Target, a DUF6916 domain-containing protein from Pseudomonadaceae: MLNLISAEHFLQLQGQVCEFAADTGETLLLRVDSVNLKPNARMPSASAETRVPFSVGLTAMQPTRFMDGSCTVELPQLGRVSQLMVLREAALDRDPTQHYFQILFN

Starting antibody Fv, with VH and VL each numbered sequentially: VH: EVKLEESGGGLVQPGGSMKLSCAASGFDLEDYYIDWVRQSPEKGLEWVAEILSKEAGYAIHYAESVKGRFTVSRDDSKSSVYLQMNSLRAEDTGIYYCSGDLFGYWGQGTLVTVSA VL: QVVLTQSPGIMSASPGEKVTITCSASSSVFALYWFQQKPGTSPKLWIYSTFNLLSGVPARFRGSGSGTSYSLTISRMEAEDAATYYCQQGLFGGPTFGGGTKLEIK

All structures and binding effects described here are computed predictions, and none has been measured.

## Candidate 1

VH L102F changes a leucine lying against target R88, E89 and A90, and VL F30S removes a ring touching target M85 and L87. The pair ranks lower than the starting design, which remains the running best. VH F102 adds target M67, but VL S30 loses target M85, and VH Y33 loses its hydrogen bond to target R88. Serine may cover the hydrophobic patch poorly.

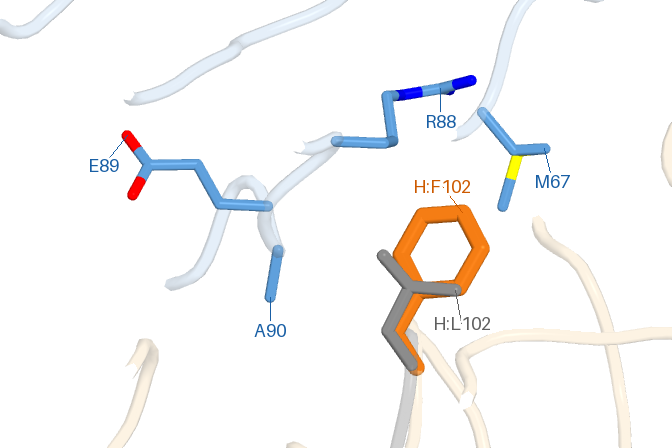
VH L102F (old side chain gray, new orange) with target M67, R88, E89 and A90 (blue). Dashes in these pictures mark polar contacts in a single prediction; a bond that most other predictions lack is treated as absent in the text.

## Candidate 2

VH D31Y replaces an aspartate beside target P96, while VL F30L alters the contact with target M85 and L87. The predicted effect is positive, and both are carried forward. VH Y31 spans target P96 and T97, and VL L30 retains both hydrophobic partners. Tyrosine plausibly offers proline a better packing surface, though neither substitution is isolated.

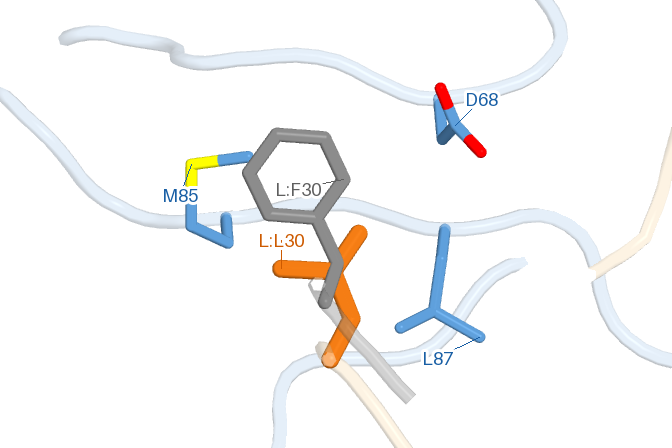
VL F30L with target D68, M85 and L87.

## Candidate 3

VH Y33G removes a tyrosine that touches target M67 and hydrogen-bonds to R88. It comes with VL S49T, at a serine hydrogen-bonded to target Q102, and VL L54I, next to target L92. The combination is predicted to impair binding and is dropped. VL T49 meets target Q102 and L104, and VL I54 keeps its partner, but VH G33 makes no stable contact. Losing the ring is the likeliest cost.

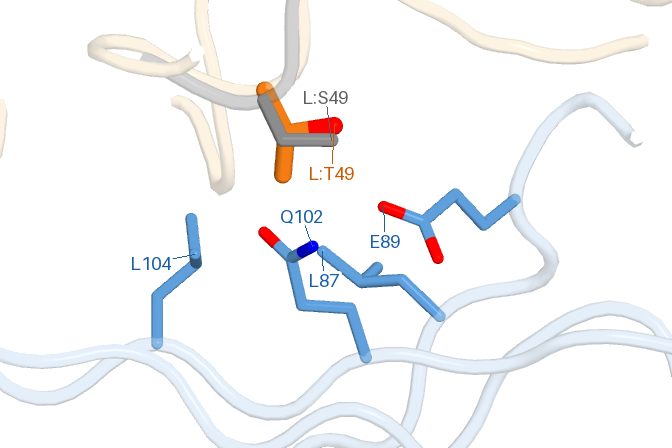
VL S49T with target L87, E89, Q102 and L104.

## Candidate 4

VH Y33F removes the hydroxyl from that same tyrosine, and VH S53D changes a serine with no consistent partner. VL F51W enlarges a ring touching target K38, A41 and L104. This candidate ranks higher and becomes the running best. VL W51 keeps those neighbors and adds target P53, F54 and S55. VH F33 retains only target M67, and VH D53 grazes target H99. The broad indole may explain much of the gain, although the three effects cannot be separated.

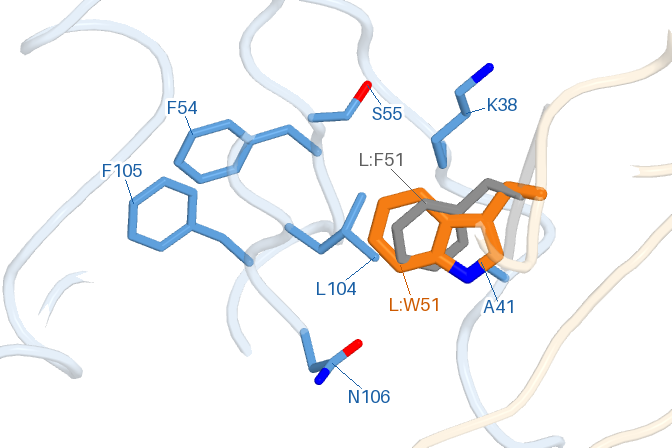
VL F51W with target K38, A41, F54, S55 and L104.

## Candidate 5

VL W51K puts lysine in place of the tryptophan spanning target K38, A41, P53 to S55 and L104. It is expected to reduce affinity sharply, so tryptophan stays. Of those partners the lysine keeps only target A41, while hydrogen-bonding to target N106. A slender, charged chain probably cannot replace the ring's packing surface.

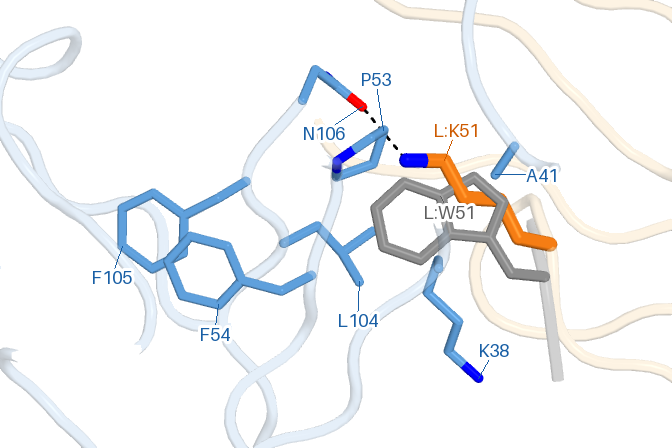
VL W51K with target K38, A41, P53, F54, L104 and N106.

## Candidate 6

VH L102F now appears alone, at the leucine contacting target R88, E89 and A90. It is predicted to be harmless but no improvement, and is not kept. The ring adds target M67, while contacts from VL Y48 to target E89 and VL L54 to target L92 lapse, so gains and losses may cancel. This points to VL F30S as the liability in candidate 1, albeit on a different background.

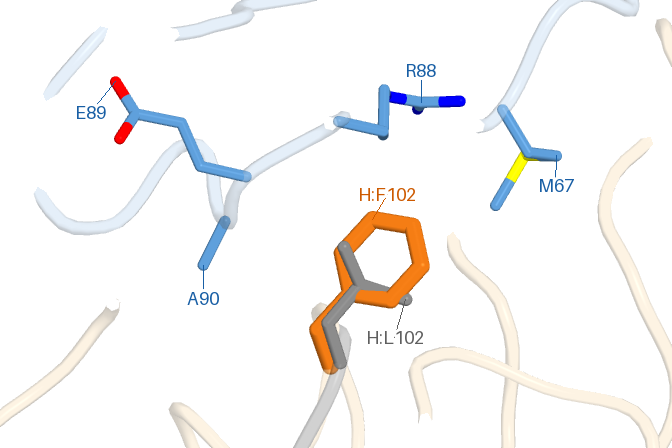
VH L102F with target M67, R88, E89 and A90.

## Candidate 7

VH E55V replaces a glutamate that rests against target P63 and H99 and makes a backbone hydrogen bond to R65. The substitution is expected to enhance affinity and joins the running best. Valine preserves these contacts and adds target T64. VH D53 gains a hydrogen bond to target H99, although VL S49 loses its own to target Q102. A compact nonpolar side chain appears to suit this target loop.

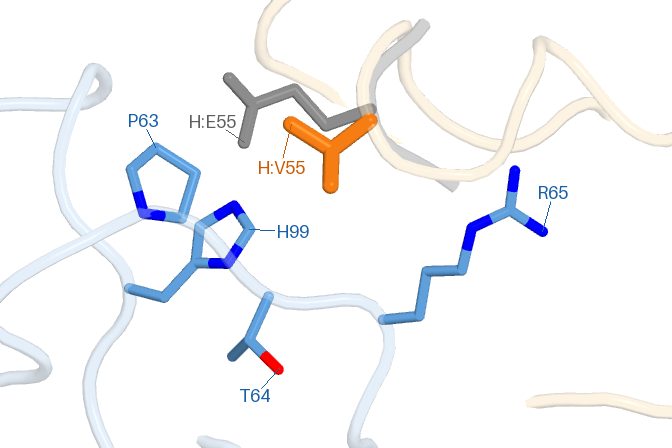
VH E55V with target P63, T64, R65 and H99.

## Candidate 8

VH Y32F, VH D101Y and VL S49Y are combined. VH Y32 touches target P96, VH D101 lies against target A90 and A91 and hydrogen-bonds to the A91 and L92 backbone, and VL S49 skims target E89, Q102 and L104. The predicted effect is strongly negative, and none is retained. No reliable binding pose emerges, so contacts cannot explain the result. Lost backbone hydrogen bonds and crowding are both possible.

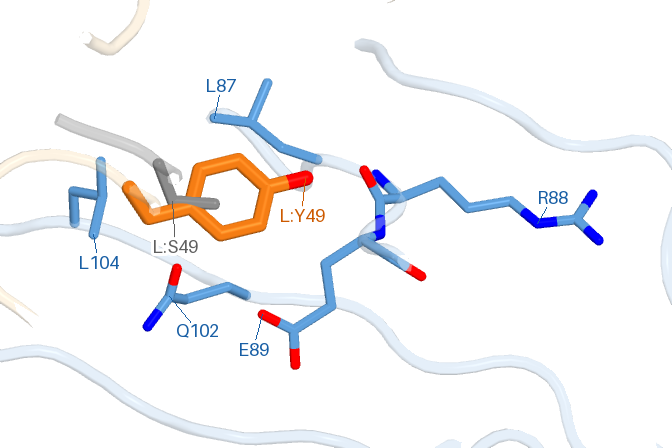
VL S49Y with target L87, R88, E89, Q102 and L104.

## Candidate 9

VH D101V and VL S49R change the same backbone-bonding aspartate and lightly engaged serine, while VL A31F enlarges a residue grazing target L87. The candidate ranks far lower and is discarded. Its placement on the target is again uncertain. Candidates 8 and 9 both remove VH D101 and enlarge VL S49, which casts suspicion on these changes without separating them.

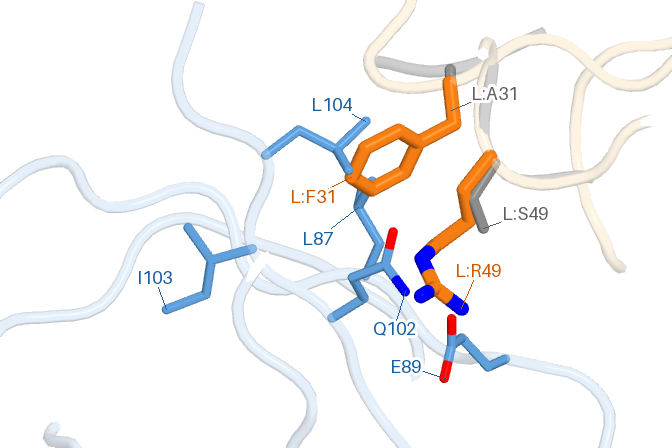
VL S49R and VL A31F, overlaid on the earlier design's pose, with target L87, E89, Q102, I103 and L104.

## Candidate 10

VH A56N alters an alanine in marginal contact with target R65. The ranking is essentially unchanged, and alanine stays. Asparagine is just as peripheral, which may explain the indifference, although VH D53 loses its hydrogen bond to target H99.

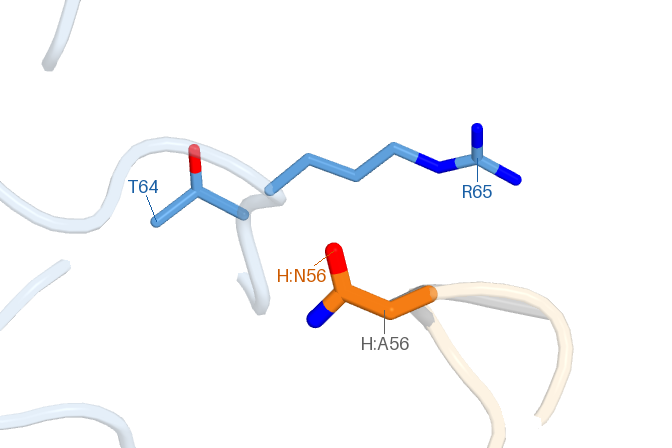
VH A56N with target T64 and R65.

## Candidate 11

VH A56N, near target R65, is paired with VH L102F, at the contact with target R88, E89 and A90. The predicted effect is neutral, leaving the running best in place. VH F102 adds target M67, VH N56 stays marginal, and VH V55 loses target P63. Combining the two seems to offer nothing extra.

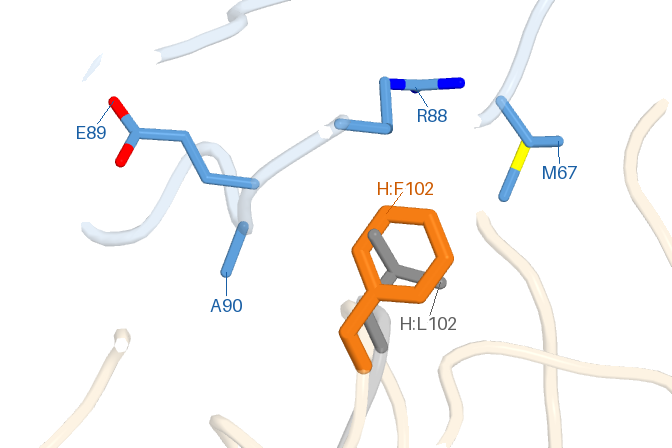
VH L102F with target M67, R88, E89 and A90.

## Candidate 12

VH V55S replaces the valine against target P63, T64 and H99, and VH L102I reshapes the leucine against target R88, E89 and A90. Together they are predicted to be harmful, and neither is adopted. VH S55 makes only glancing contacts and lacks the backbone hydrogen bond to target R65, while VH I102 loses target E89. Looser packing at either site could be responsible.

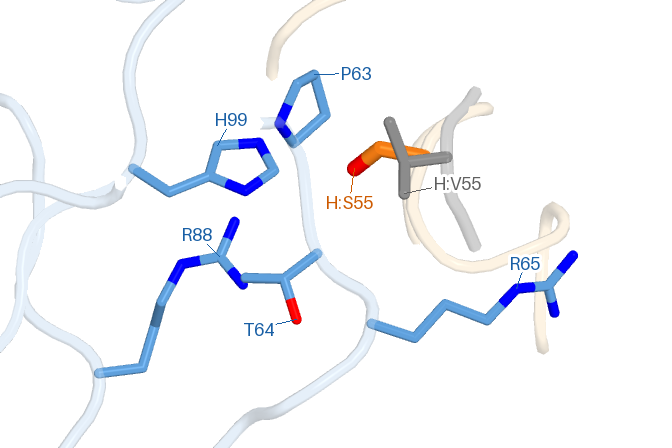
VH V55S with target P63, T64, R65, R88 and H99.

## Candidate 13

VH F33L exchanges the ring on target M67 for leucine, and VH A56K lengthens the alanine near target R65. This pair ranks lower and is set aside. VH L33 scarcely reaches target M67. VH K56 contacts target R65 and M67 but brings its positive charge close to target R88. Repulsion, reduced packing or both may account for the decline.

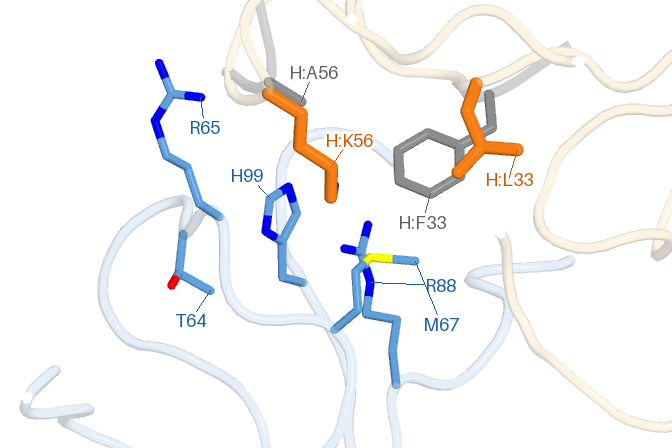
VH A56K and VH F33L with target T64, R65, M67, R88 and H99.

## Candidate 14

VH L102F returns at the contact with target R88 to A90, joined by VL T50F, where threonine brushes target L104, and VL L54F, where leucine meets target L92. Predicted binding is about the same, and the running best stands. VL F50 engages target L104 and N106, and the other rings keep the existing partners. Lost hydrogen bonds, including that from VL N52 to target Q102, may offset the added packing.

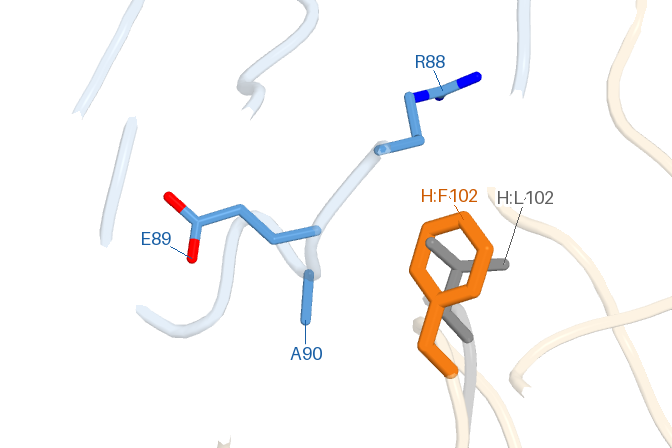
VH L102F with target R88, E89 and A90.

## Candidate 15

VH L102F is tried alone with VH V55 now present, again replacing the leucine on target R88, E89 and A90. It ranks level with the running best and is not adopted. The ring reaches target M67, but VL L30 loses target L87 and VH D53 loses its hydrogen bond to target H99. The extra bulk seems tolerated without net benefit.

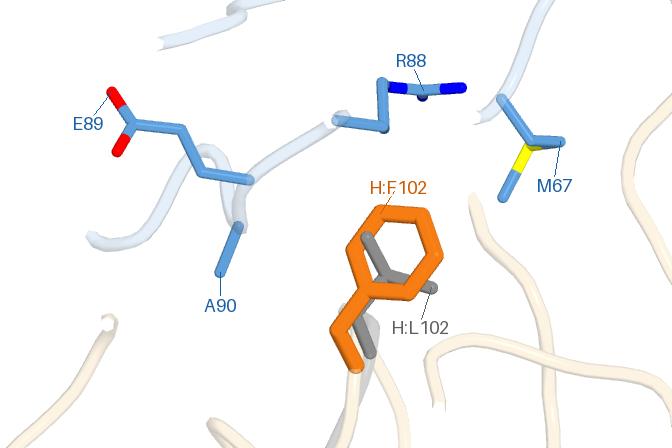
VH L102F with target M67, R88, E89 and A90.

## Final design

Candidate 7 is the overall best and ranks far higher than the start. It carries VH D31Y, Y33F, S53D and E55V, with VL F30L and F51W.

Final sequence: VH: EVKLEESGGGLVQPGGSMKLSCAASGFDLEYYFIDWVRQSPEKGLEWVAEILDKVAGYAIHYAESVKGRFTVSRDDSKSSVYLQMNSLRAEDTGIYYCSGDLFGYWGQGTLVTVSA VL: QVVLTQSPGIMSASPGEKVTITCSASSSVLALYWFQQKPGTSPKLWIYSTWNLLSGVPARFRGSGSGTSYSLTISRMEAEDAATYYCQQGLFGGPTFGGGTKLEIK

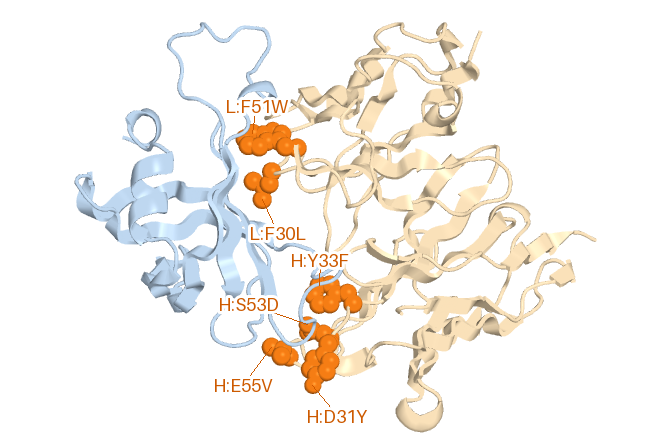
The final complex, with the target pale blue, the binder pale orange and side chains that differ from the start as orange spheres.

## What the predictions favor

The clearest preferences, each supported by a single substitution, are a broad aromatic at VL 51, against target K38, A41, P53 to S55 and L104 to N106, and a compact nonpolar residue at VH 55, against target P63, T64 and H99. Combined substitutions suggest aromatics at VH 31 for target P96 and T97 and at VH 33 for target M67, plus a hydrophobic residue at VL 30 for target M85 and L87.

In the modelled interface, aspartate at VH 101 hydrogen-bonds to the target A91 and L92 backbone, and aspartate at VH 53 forms a salt bridge with target R88. VH Y105, VL Y48 and VL L54 surround target L92. Leucine and phenylalanine serve about equally at VH 102, so added contacts alone do not ensure better predicted binding.

The predictions strongly disfavor lysine at VL 51. With less certainty about each individual cause, they also argue against serine at VL 30 or VH 55, removing the ring at VH 33, placing positive charge near target R88, and replacing VH D101 while adding bulk at VL 49.